Designing a minibinder against an Acinetobacter membrane-binding protein

Target, an Acinetobacter membrane-binding protein (possibly a single domain): MSQLKPFFSVSLVSIILIGCANSAHMAQQKPLEINTLKMEQPLEHKQKDQPIIAYFSPKAAEASDFENTTHLDTVGAGYSTTPVENGYYRKLLDRDQYGRYLVQDFFQNSHKKQTDPYWIKEVSALKSFDGISSDGLMVAYYENGNIHIKHHYKDFKKVGKNEYYYENGQLAFAEEIVSDELILQKIWYDNGKLAADLKINPADNNCIFDSKVWDEKGHLVTDSEKIDTILAKLNSYF

Starting minibinder, 77 residues: SEDEAEARRLNKLFFKELKKQGYSVANEDEVMATIDALPVSEVVKDILRQIKTQFFRWLYNGGGGPFKPRRFRRRKR

The predicted pose of the binder on its target:
Amino acid sequence: MSQLKPFFSVSLVSIILIGCANSAHMAQQKPLEINTLKMEQPLEHKQKDQPIIAYFSPKAAEASDFENTTHLDTVGAGYSTTPVENGYYRKLLDRDQYGRYLVQDFFQNSHKKQTDPYWIKEVSALKSFDGISSDGLMVAYYENGNIHIKHHYKDFKKVGKNEYYYENGQLAFAEEIVSDELILQKIWYDNGKLAADLKINPADNNCIFDSKVWDEKGHLVTDSEKIDTILAKLNSYF
Amino acid sequence: SEDEAEARRLNKLFFKELKKQGYSVANEDEVMATIDALPVSEVVKDILRQIKTQFFRWLYNGGGGPFKPRRFRRRKR
């Protein structure tokens, strides 16, 4: 991967020169009220207001969403300034002295917590509904109150051990991020039996390079076509 | 606006190239440097930077939907 030669760096520059644009000087996302964090006093008292700062639709992001937009608030779970039926809303709970936002998300219809409180350290991420925390533990819930995910983040990147659960409360998926080239994954059926034990390389498009796969009765599967079928099905669960 | 239209056109060119290389081999720093060097307004550059920052963040964390586990892939045979 020596460089971005296939990235059309030369061609892209040529195309842009033909389509010259003015040098409009618009600050798109100024640091939101970072100055207010210098006020030594009312940090504790702001937590009492806890205003709703965003609403979201229940839609998953896909790669094509990023390709087709100039507005991040329409990618996947689209940001809204008004309530969205079957959607979610975000409360701002607090801000710390470093300019981080403590937020918590809720189901629109039931008003039950959808997440525990978590940190966002960039204004642009306040309008994103992706389950990514800036730092620390992210716990999210199904509307029935059962845990949905437990993920750990550092600087918006998953680290360490991360878990995903079925709605019935059983562990469905667990991963351990070992290195930039190794992630260990375990996947269970919703009956609690182990389905897969995988080694994947995130630097190689998350490709599997080692696998053990079991059927729903707990038997190790050795036939490559059956393995492919089971893995495709497991990938579709989530 | 014209800046948004230009950013959209450039963004599609970026993703066309990223698709050819495979998203997992794309280098975020090199993409950002390419954007920085474009002879366009800072408004256009800022739009492109925001999209790419969020795209790489989404991709690094597994490329799934909100609150989803990381996808795995099998090689073609």

The binder's first and third helices lay against a patch around target F66 and L72, and the end of the third reached target F156 to K158. Its C-terminal tail ran past target H148, Y164 and F173, then paired with the strand carrying target N206 and I208. All structures and binding effects here were predicted by computer, and none was measured.

1. P69D, written from here on as P69→D, ranked worse than the starting design. This tail proline had rested against target Y164, F173 and F238, whereas aspartate formed a salt bridge with target K158. The pose shifted, and binder N61 lost hydrogen bonds to target F156 and K158. A charge was probably poor compensation for leaving the aromatic patch.

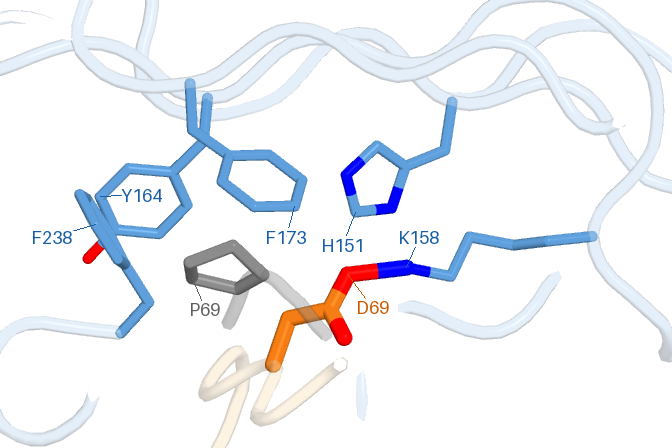
P69→D, with the old side chain in gray, the new one in orange, and target K158, Y164, F173 and F238 in blue. Each close-up shows one of several predicted models, with close polar atoms joined by dashes; the description keeps to bonds found in a majority of the models.

2. K20→Y left predicted binding about the same and was not kept. The lysine, in helix 1, had no stable partner, and tyrosine only grazed target M1, suggesting a position with little hold on the target.

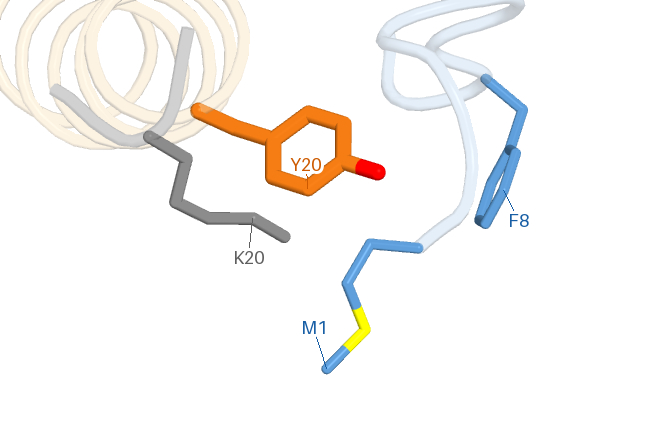
K20→Y with target M1 and F8.

3. With Y60→W, predicted affinity rose sharply, giving a new running best. Tyrosine at this helix 3 position had touched only target K157. Tryptophan kept that contact, reached target I177, D180 and P202, and hydrogen-bonded to the backbone of target K158 as the pose adjusted. The larger indole likely spanned a surface that tyrosine could not, while also offering a hydrogen-bond donor.

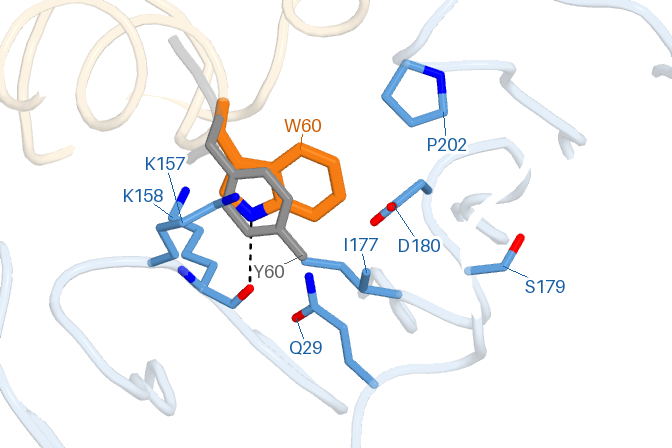
Y60→W with target K157, K158, I177, D180 and P202.

4. K12→V + R70→W + R74→H made predicted binding much weaker than that of the running best. In helix 1, valine lost the lysine's hydrogen bond to target N68. In the tail, the salt bridges from R70 to target E175 and from R74 to target D228 disappeared. W70 added contacts with target I177 and P202, and H74 made a backbone hydrogen bond to target I208. The lost charge pairs may have outweighed these gains, though no mutation was tested alone.

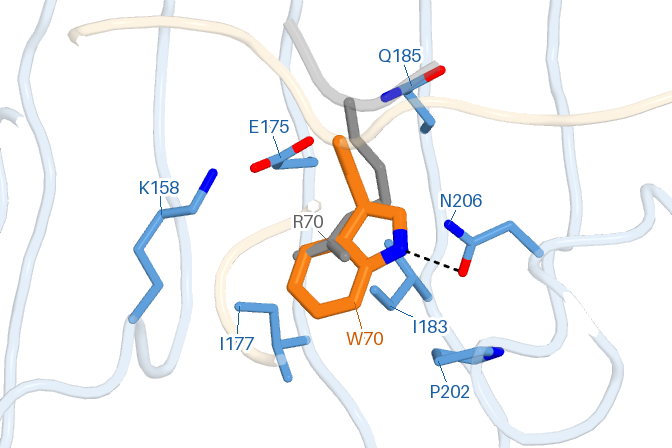
R70→W with target E175, I177, I183, Q185, P202 and N206.

5. Q54→I was predicted to be tolerated, without displacing the running best. The helix 3 glutamine had hydrogen-bonded to the backbone of target L72, while isoleucine leaned on target F66 and L72. This looked like an even trade of polar for hydrophobic contact.

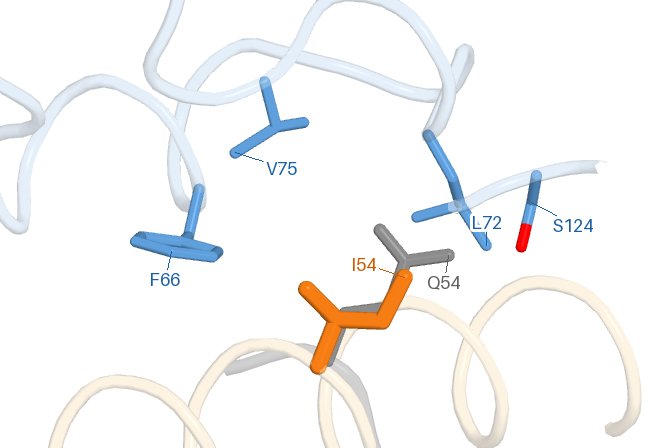
Q54→I with target F66, L72, V75 and S124.

6. Predicted affinity fell with E17→D + L38→V + I47→A. Neither acid at position 17 in helix 1 engaged the target steadily. Shortening loop residue L38 removed its contact with target F7, while A47 in helix 3 settled against target L72, which isoleucine had only brushed. Binder Q50 lost touch with that same leucine in the shifted pose. Reduced hydrophobic bulk was a plausible cause, but the individual effects could not be separated.

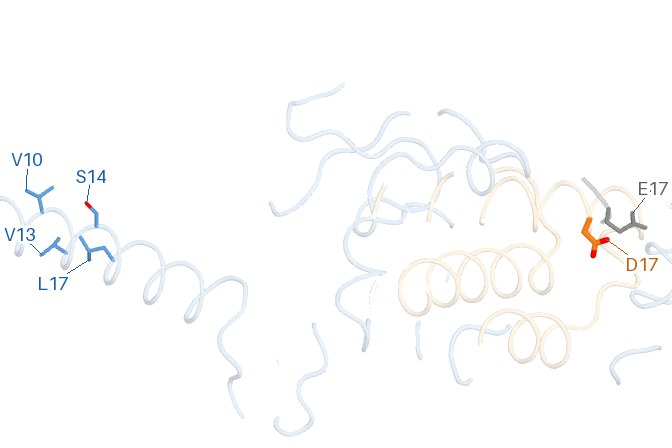
E17→D with target V10, V13, S14 and L17.

7. N61→R was predicted to be severely damaging. At the end of helix 3, asparagine had hydrogen-bonded to the backbone of target F156 and K158. Arginine gave up those bonds for a salt bridge with target D130, and the binder moved. The short amide apparently matched the exposed backbone in a way the long, charged side chain could not.

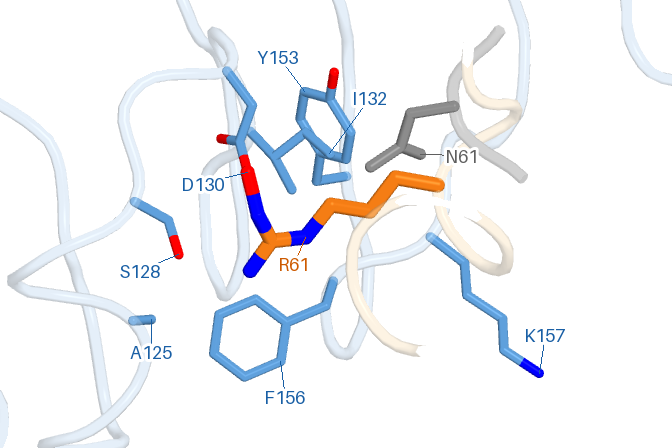
N61→R with target D130, I132, F156 and K157.

8. Q54→K ranked better and joined W60 in the running best. In place of glutamine's bond to target L72, lysine lay along target F66 and V75 and hydrogen-bonded to both the backbone and side chain of target S124. It probably benefited from combining a nonpolar stem with a polar tip, whereas isoleucine had supplied only nonpolar contact.

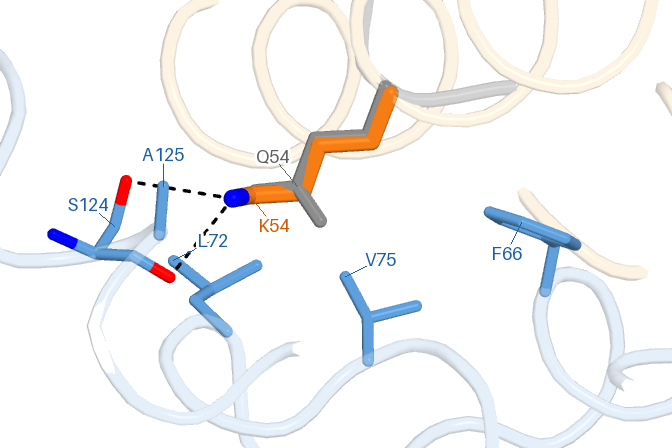
Q54→K with target F66, L72, V75 and S124.

9. Predicted affinity held roughly level with F67→L, so the running best stood. In the tail, leucine retained the backbone hydrogen bond to target H148 and contact with target H148 and I149, but no longer reached target Q114, F129, G131 or A140. The ring's wider footprint seemed dispensable.

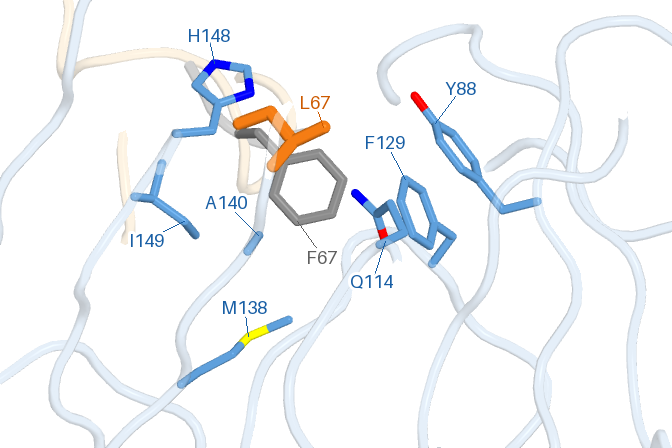
F67→L with target Q114, F129, A140, H148 and I149.

10. P39→F ranked far worse. The proline, in the loop before helix 3, had merely skimmed target N22, and the variant could not be placed reliably on the target. Contacts did not explain the result, though proline may have helped shape the loop.

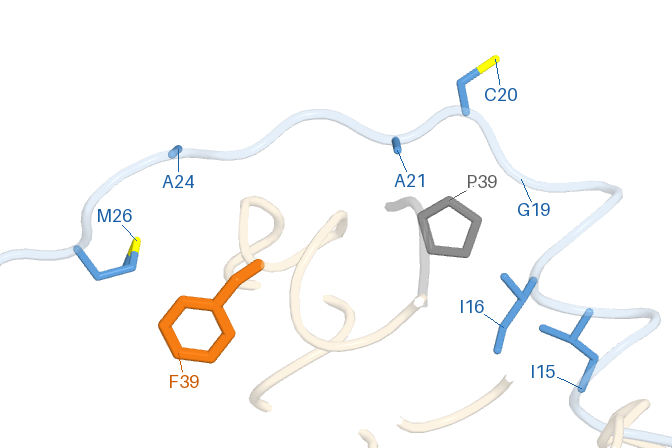
P39→F, laid onto the earlier design's pose, with target I15, I16, C20 and M26.

11. Predicted binding was much weaker with N11→L + W60→Y + R71→L. In helix 1, L11 lost asparagine's hydrogen bonds to the backbone of target F66 and E67. Y60 touched only target K157, and L71 in the tail lost arginine's bonds to the backbone of target N235 and F238. Undoing step 3 likely contributed, although its share was not isolated.

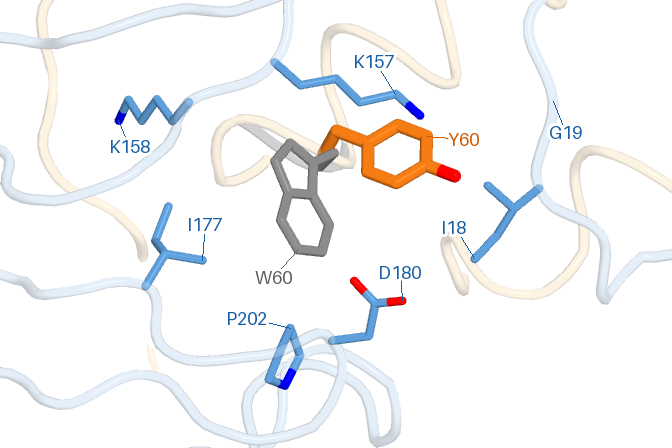
W60→Y with target K157, K158, I177, D180 and P202.

12. On its own, R71→V was predicted to be damaging. The main-chain hydrogen bond to target N206 survived, but the side chain's bonds to target N235 and F238 did not. This suggested that the position needed a long side chain able to donate to backbone carbonyls.

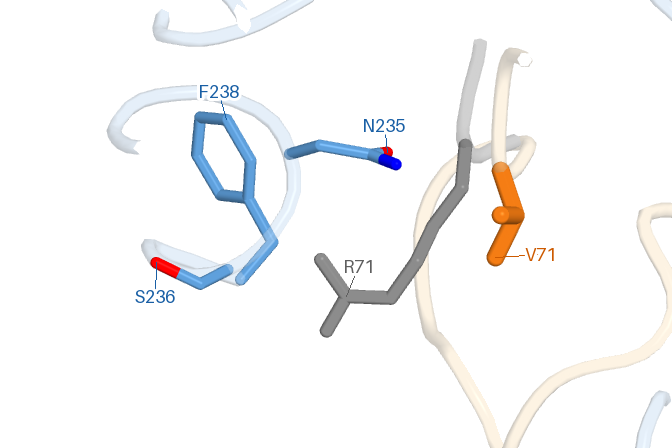
R71→V with target N235, S236 and F238.

13. K54→R + W60→R + R73→F brought a steep fall in predicted affinity. R54 exchanged target F66, V75 and S124 for target L72 and S128, and R60 found no lasting partner. In the tail, R73 had formed a salt bridge with target D204 and backbone pairing with target N206 and I208, whereas phenylalanine made only glancing contact with target N205 and N206. Binder N61 also lost its hydrogen bonds. With several anchors disturbed together, no single mutation could be blamed.

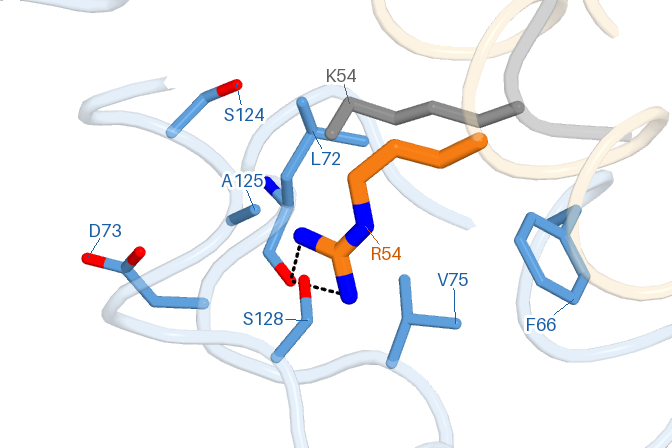
K54→R with target F66, L72, V75, S124 and S128.

14. T34→A + F67→L + R71→K gave stronger predicted binding, and all three entered the running best. A34 in helix 2 touched target F8, as threonine had, and L67 showed the same reduced footprint as in step 9. K71 kept the bonds to target N206 and N235 but lost the one to target F238. Elsewhere, binder K54 gained a hydrogen bond to the backbone of target L72. These contacts did not clearly explain the gain. Since F67→L alone had been neutral, the other mutations or the combination were presumably responsible.

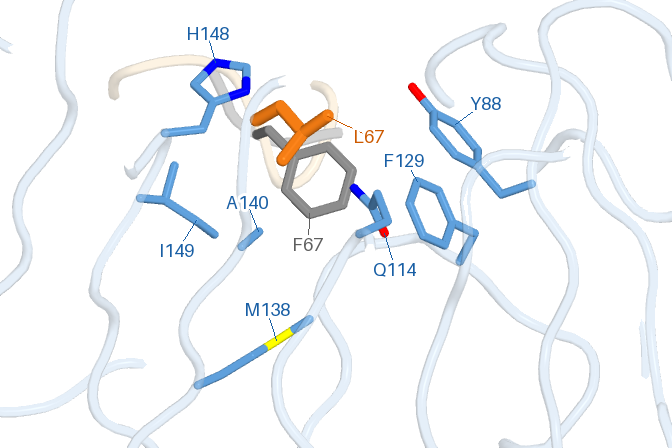
F67→L with target F129, A140, H148 and I149.

15. P66→I weakened predicted binding and was dropped. Near the start of the tail, proline had nestled against target F129, D130 and G131. Isoleucine swapped target F129 for target M138. Losing the aromatic contact, or proline's restraint on the backbone, may have been the cost.

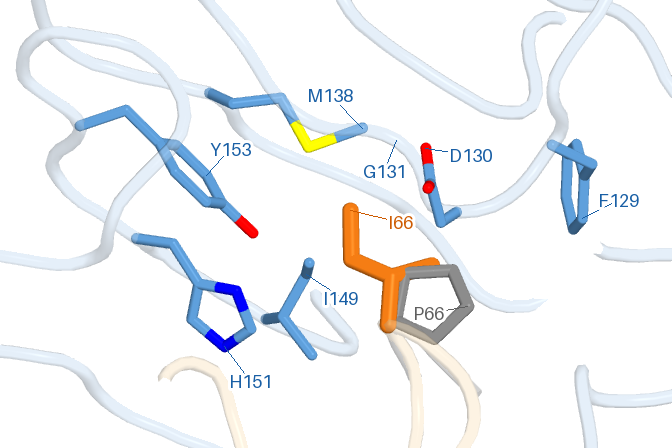
P66→I with target F129, D130, G131 and M138.

The best design overall came from step 14, carried T34→A + Q54→K + Y60→W + F67→L + R71→K, and ranked far better than the start, with a confidently predicted interface.

Final sequence: SEDEAEARRLNKLFFKELKKQGYSVANEDEVMAAIDALPVSEVVKDILRQIKTKFFRWLWNGGGGPLKPRKFRRRKR

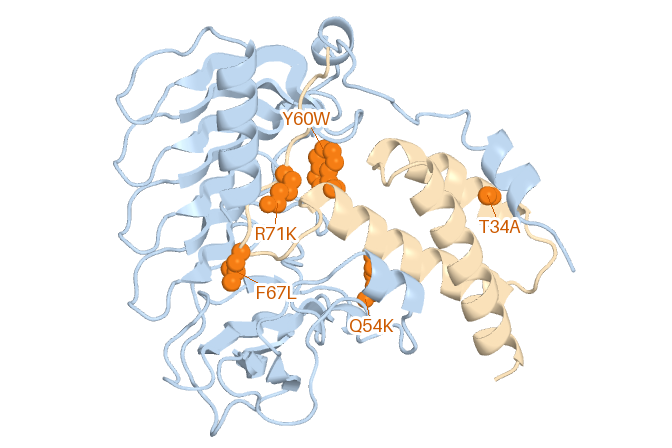
The whole final complex, with the target in pale blue, the binder in pale orange and the side chains that differ from the start as orange spheres.

For this target, the predictions favored a helical core with an extended tail. On binder helix 3, they preferred tryptophan at 60 to span target K157, I177 and P202, asparagine at 61 to bond with the target backbone, and lysine at 54 to reach both target F66 and S124. In the tail, they favored prolines at 66 and 69 against aromatic surfaces and a long hydrogen-bond donor, lysine or arginine, at 71. Either leucine or phenylalanine served at 67.

The best model also retained binder N11, F15, F55 and W58 around target F66, R70 paired with target E175, F72 among target I187, L198 and L231, and R73 along the target strand, although none of these was tested singly. The predictions argued against replacing the prolines at 39, 66 and 69, shortening position 71 to a nonpolar residue, or trading a close backbone or aromatic fit for a new salt bridge.